Researcher: The target is a YokE-like PH domain-containing protein from Bacillus. Its site combines an exposed strand edge, a hydrophobic helical patch and a cluster of glutamates.

The target sequence is: MIKQDLLYENELVKNYIQAYYKNQSGLSILAGNVFNSPNIPGTLVATNMRMFFYTEVMKVNKVLIEIDYKEIMKINEKKQSIGMLKTIPSIVVHHKEEEIFSTMGDLEAFSKLKSFFSVIPVNK

The starting minibinder, 63 residues long, is: SLFLELKEIAKEGDTEDRTLSIDGLEVEVEPELIKSDSDDDSKVFRFTVRFKGKTFIFIIEVN

Predicted complex (target, then binder):
């Protein structure tokens, strides 16, 4: 179900899962029509080369956030604030900056998200 | 809007790297044609976009 347009030559999809990406203020300034909510639904994809998160714009256009495996320094679970006195579990990927993914409080889905990340290579 | 600027570049077919200014942000753009269909003149571009140390990829189809 992952289109070839998203993949580099010789890139093979190993796994994918639905997740929410925590929006950044810079993205709202640049592409507010796409990044117009605090958490963006989309698809996380793990391949033989990298992982990426993508979301669709106007049905045929995609915006991707790419994370090269060789740049990942740490992946950890953390509680994400979504309001006063309210938190949800999230996964933080540390590379050049932090990328934060969640299932917006769906604990069964979050367990699957943890399994997705359990096989992602991390540098020492 | 960055998205509208990228669609315009894709329609022009220009693959030269450039820097755009979007709402006061300097954005580096590297276009790449990844698919072309001569039957209906459709093209698919990959744009590697960098700002503030972050990299984003836009996949845009134009006809």
């Amino acid at each position: 179900m992952i289109k070839q347009d998203l993949l580099y030559e010789n890139e093979l999809v190993k796994n994918y899962i639905q997740a929410y990406y925590k929006n950044q203020s810079g993205l709202s300034i640049l592409a507010g029509n796409v990044f117009n909510s605090p958490n963006i639904p989309g698809t996380l994809v793990a391949t033989n080369m990298r992982m990426f998160f993508y979301t669709e714009v106007m049905k045929v256009n995609k915006v991707l956030i790419e994370i090269d495996y060789k740049e990942i320094m740490k992946i950890n679970e953390k509680k994400q604030s979504i309001g006063m006195l309210k938190t949800i579990p999230s996964i933080v990927v540390h590379h050049k900056e932090e990328e934060i993914f969640s299932t917006m409080g769906d604990l069964e889905a979050f367990s699957k998200l943890k399994s997705f990340f359990s096989v992602i290579p991390v540098n020492k | 809007s960055l998205f509208l600027e990228l669609k315009e570049i894709a329609k022009e077919g220009d693959t030269e790297d450039r820097t755009l200014s979007i709402d006061g942000l300097e954005v580096e753009v590297e276009p790449e044609l990844i698919k072309s269909d001569s039957d209906d003149d459709s093209k698919v571009f990959r744009f590697t976009v960098r700002f503030k140390g972050k990299t984003f990829i836009f996949i845009i189809e134009v006809n």

Modeller: Every structure and binding outcome here is a computational prediction, not a measurement. The binder's fourth strand pairs with target K62 and L64, while binder L2, I22, V27 and F51 gather around target L30. Each round mutates the template, meaning the best design so far.

Researcher: What does R to E at position 46, in the binder's third strand, do?

Modeller: The design is less likely to bind, by the model. R46 rests against target Y8, whereas the mutant cannot be placed reliably. Arginine's long, positive side chain may suit that aromatic ring better than glutamate does.

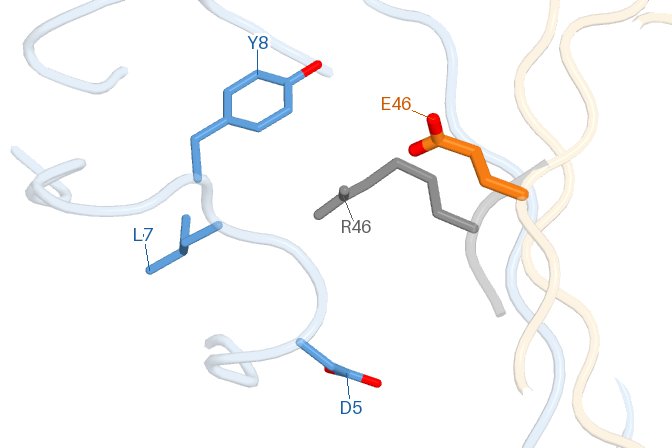
R to E at position 46 near target D5, L7 and Y8, with the old side chain gray, the new one orange and target residues blue. Only one of the repeated predictions is pictured each time, with dashes for its possible hydrogen bonds; a bond that most other predictions lack is treated as absent in the text.

Researcher: And V to E at position 44 with I to A at position 59?

Modeller: Predicted binding becomes far less likely. Binder V44 grazes target D5, and I59 pairs backbones with target K62; the mutant's placement is uncertain. Glutamate may repel D5, and alanine favors strands less than isoleucine, but the effects cannot be separated.

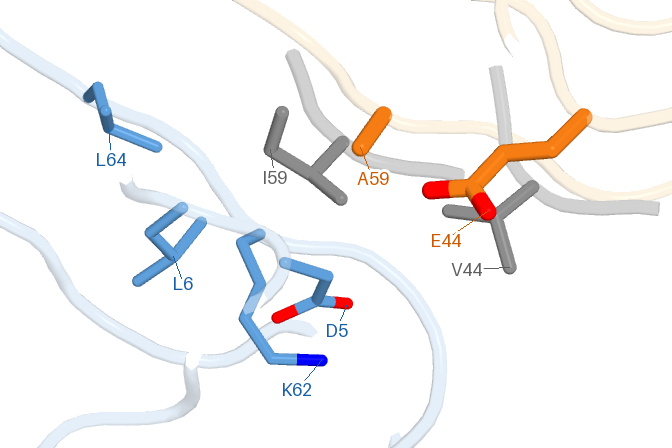
V to E at position 44 and I to A at position 59, with target D5, L6, K62 and L64.

Researcher: What about D to I at position 23, in a loop?

Modeller: By the model, it is less likely to bind. Both residues only brush target I29, so the contacts leave this unexplained.

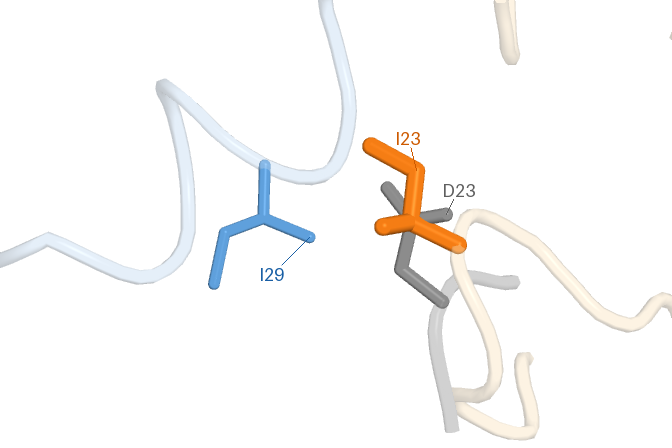
D to I at position 23, beside target I29.

Researcher: How does I to L at position 60, in the fourth strand, fare?

Modeller: The model rates it less likely to bind. I60 hardly reaches target N61, and no dependable complex emerges with leucine. Isoleucine's branching near the backbone may help keep this pairing strand extended.

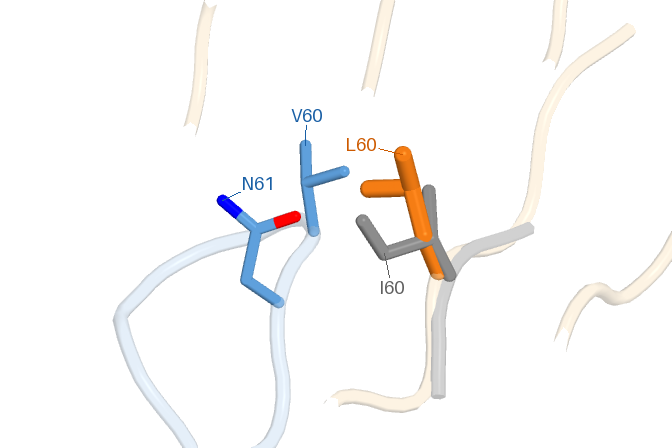
I to L at position 60, with target V60 and N61.

Researcher: Take I to Y at position 34 with F to S at position 56.

Modeller: That design is far less likely to bind, by the model. In the template, I34 meets target D5, and F56 sits against target L27 and I65. The mutant has no trustworthy placement. Small, polar serine probably gives up hydrophobic packing, though the bulky tyrosine could also contribute.

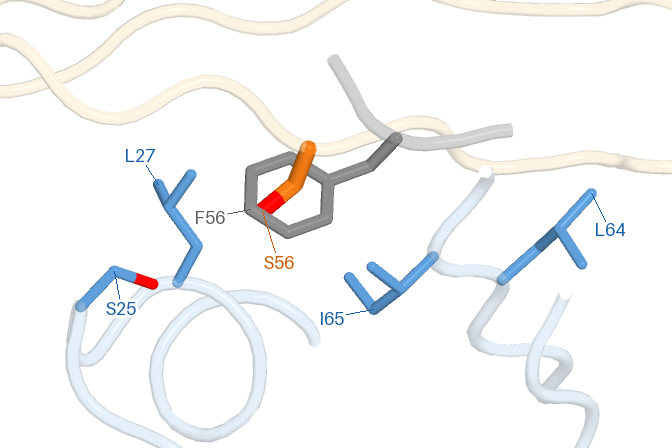
F to S at position 56, with target S25, L27, L64 and I65.

Researcher: And K to W at position 7 with F to W at position 56?

Modeller: Binding is predicted to be less likely. K7, in the binder's helix, has no lasting target contact, and the mutant's contacts are uncertain. Tryptophan may be too large for the space F56 fills, or the helix mutation may be responsible.

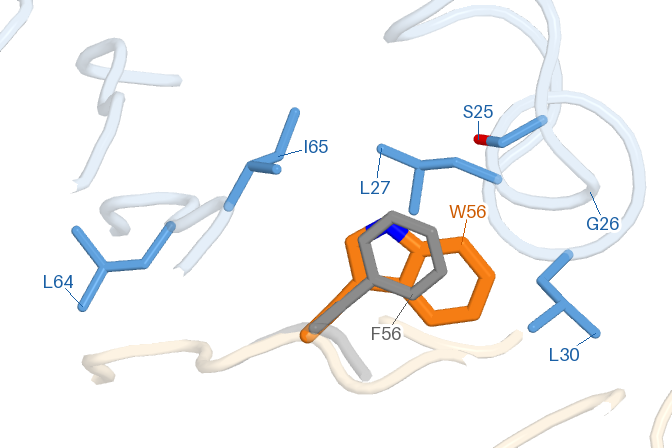
F to W at position 56, with target S25, G26, L27, L30, L64 and I65.

Researcher: What comes of I to P at position 22 with K to R at position 54?

Modeller: The pair is far more likely to bind, by the model, and becomes the template. Loop residue 22 loses its contact with target L30. In the fourth strand, R54 keeps lysine's salt bridges to target E97 and E99 and adds a hydrogen bond to the E98 backbone. Binder T55 now pairs with target E66, and F56 reaches target L30. Arginine's extra hydrogen-bond donors may anchor this end of the strand, though proline could help by reshaping the loop.

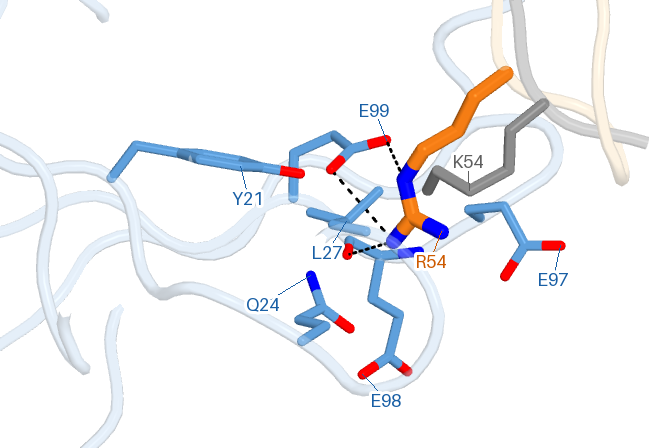
K to R at position 54, with target Y21, Q24, L27, E97, E98 and E99.

Researcher: How about F to Y at position 3 with R to P at position 46?

Modeller: The model makes binding far less likely. Binder F3 touches target N61, while R46 lies on target Y8 and hydrogen-bonds to the L7 backbone. The mutant finds no convincing arrangement. Proline cannot donate that bond and may distort the third strand, although tyrosine's share is unknown.

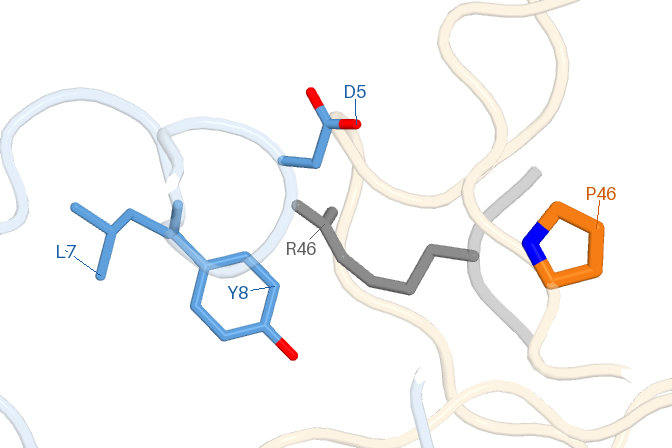
R to P at position 46, laid onto the template's pose, with target D5, L7 and Y8.

Researcher: And E to K at position 28, in the second strand?

Modeller: It is more likely to bind, by the model, and is carried forward. Neither residue steadily touches the target. Elsewhere, binder F3 gains contact with target M58, and R54 loses its salt bridge to target E97. The contacts offer no clear explanation.

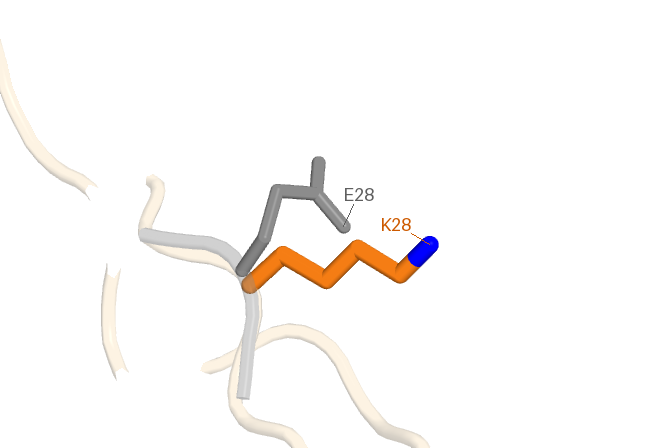
E to K at position 28, with no target residue close enough to draw.

Researcher: What about L to F at position 2 with F to Y at position 56?

Modeller: The model finds this more likely to bind, so both mutations enter the template. F2 keeps leucine's contact with target L30. Y56 retains the packing against target L27, L30 and I65, adds G26, and hydrogen-bonds to Q24 and the L27 backbone. Tyrosine seems suited to a greasy patch with a polar rim, though F2 may share the credit. Binder P22 and D23 also settle against target I29, while R54 loses a hydrogen bond to target Y21.

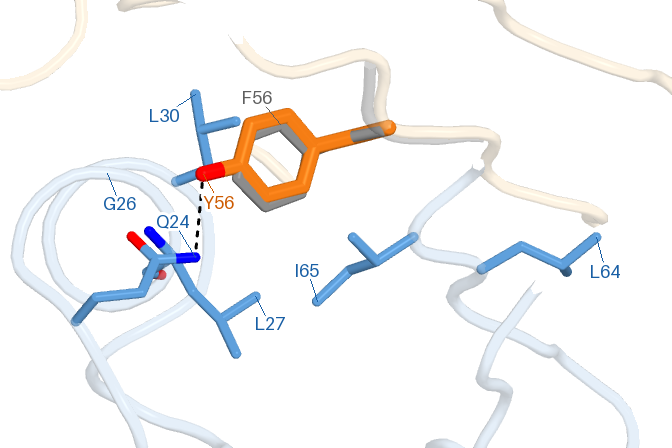
F to Y at position 56, with target Q24, G26, L27, L30, L64 and I65.

Researcher: This round has R to E at position 54 and I to M at position 60.

Modeller: The result is far less likely to bind, by the model. R54's salt bridge to target E99 and hydrogen bonds to Q24 and E98 vanish, and E54 puts negative charge beside target E97 and E99. M60 packs more closely on target N61 than isoleucine does. Repulsion is the likelier cause, though it is not isolated.

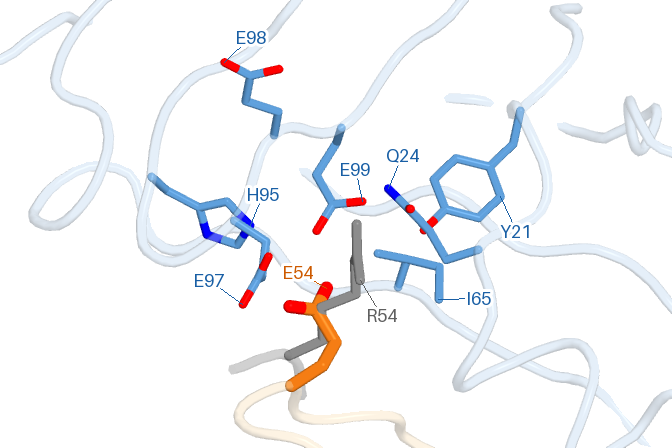
R to E at position 54, with target Y21, Q24, I65, H95, E97, E98 and E99.

Researcher: And I to L at position 34 with F to E at position 51?

Modeller: Binding is far less likely in the prediction. F51, in the third strand, covers target G26, I29 and L30; glutamate instead hydrogen-bonds to target S25. L34 only skims target D5, and binder F2 loses target L30. One polar bond probably cannot replace that hydrophobic cover, though leucine may add to the loss.

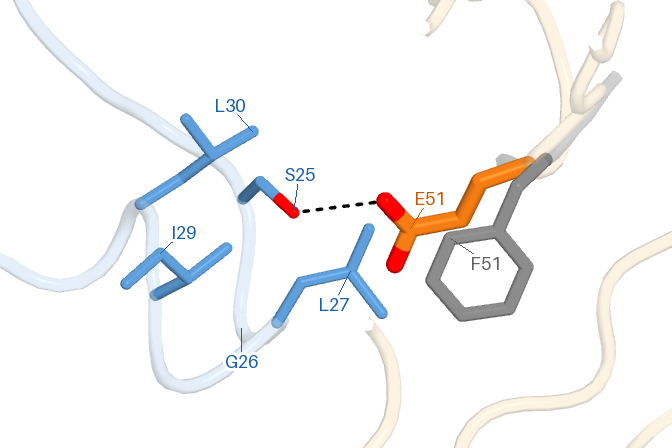
F to E at position 51, with target S25, G26, L27, I29 and L30.

Researcher: What of F to Y at position 3 with I to T at position 59?

Modeller: By the model, this is less likely to bind. Y3 keeps the contacts with target V57, M58 and N61 and adds a hydrogen bond to N61. T59 keeps the backbone bond to target K62 but stops packing against it. That loss may matter, but tyrosine appears in both unfavorable rounds at position 3 and cannot be cleared.

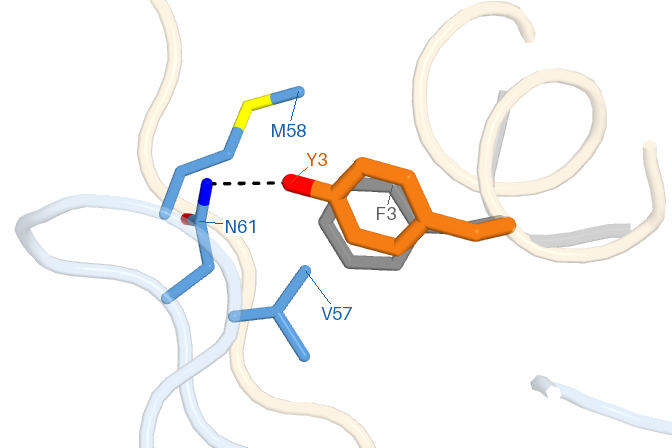
F to Y at position 3, with target V57, M58 and N61.

Researcher: How does F to L at position 2 with D to G at position 41 fare?

Modeller: The model judges it less likely to bind. L2 still meets target L30, and position 41 has no steady contact either way, but binder P22 and D23 lose target I29. Either the smaller leucine or a flexible glycine in the third strand might loosen the packing.

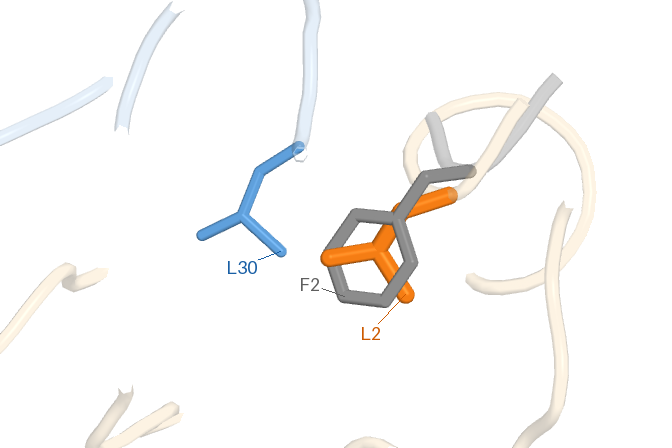
F to L at position 2, beside target L30.

Researcher: And E to P at position 61, in the fourth strand?

Modeller: It is about as likely to bind, by the model, so the template stays. Proline keeps the contact with target V60 and trades a backbone hydrogen bond to N61 for packing, apparently an even exchange.

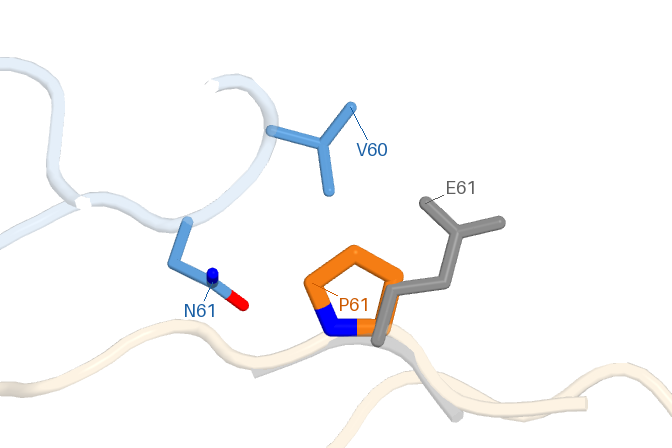
E to P at position 61, with target V60 and N61.

Researcher: What about G to N at position 13 with V to T at position 44?

Modeller: The predicted likelihood of binding hardly moves, and neither is kept. Loop position 13 has no stable target contact before or after. Threonine touches target D5 more lightly than valine but has a similar shape.

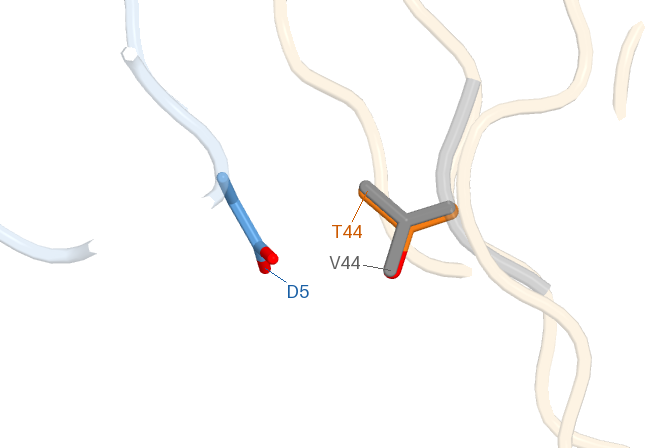
V to T at position 44, beside target D5.

Researcher: And D to G at position 23?

Modeller: Binding is about equally likely, by the model, and the template stands. Binder positions 22 and 23 both let go of target I29, suggesting those loop contacts are dispensable.

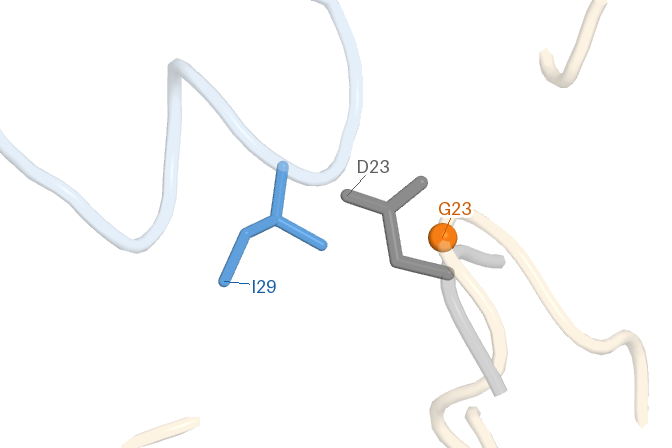
D to G at position 23, beside target I29.

Researcher: What does V to T at position 44 do alone?

Modeller: The model rates it about as likely to bind, and it is not adopted. Contact with target D5 again lightens, so close packing there seems to matter little.

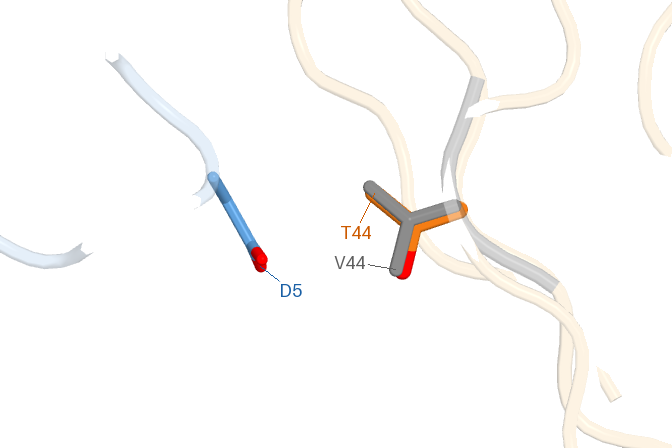
V to T at position 44 alone, beside target D5.

Researcher: Which design is best overall?

Modeller: The template from round ten, which is far more likely to bind than the start, by the model. It carries F2, P22, K28, R54 and Y56.

Its sequence is: SFFLELKEIAKEGDTEDRTLSPDGLEVKVEPELIKSDSDDDSKVFRFTVRFKGRTYIFIIEVN

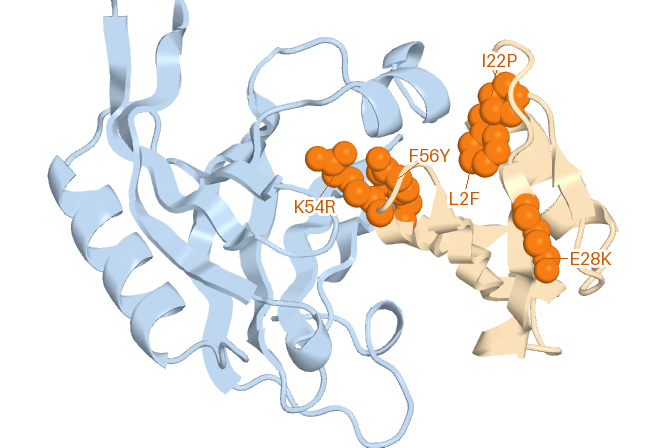
The whole final complex, with the target pale blue, the binder pale orange and side chains that differ from the start as orange spheres.

Researcher: What does this target want from a binder?

Modeller: The predictions favor a strand whose positions 55, 57 and 59 pair with target E66, L64 and K62, with isoleucines kept at 59 and 60. They favor arginine at 54 facing the target's glutamates, and arginine at 46 beside target L7 and Y8. Around target L30 they favor aromatics: phenylalanine at 2 and 51, and tyrosine at 56, which also reaches polar partners. Lysine is preferred to glutamate at 28, without direct contact.

Several of these preferences come from paired mutations and remain inferences. With that caution, the predictions argue against glutamate at 44, 46, 51 or 54, serine or tryptophan at 56, isoleucine at 23, and proline at 46.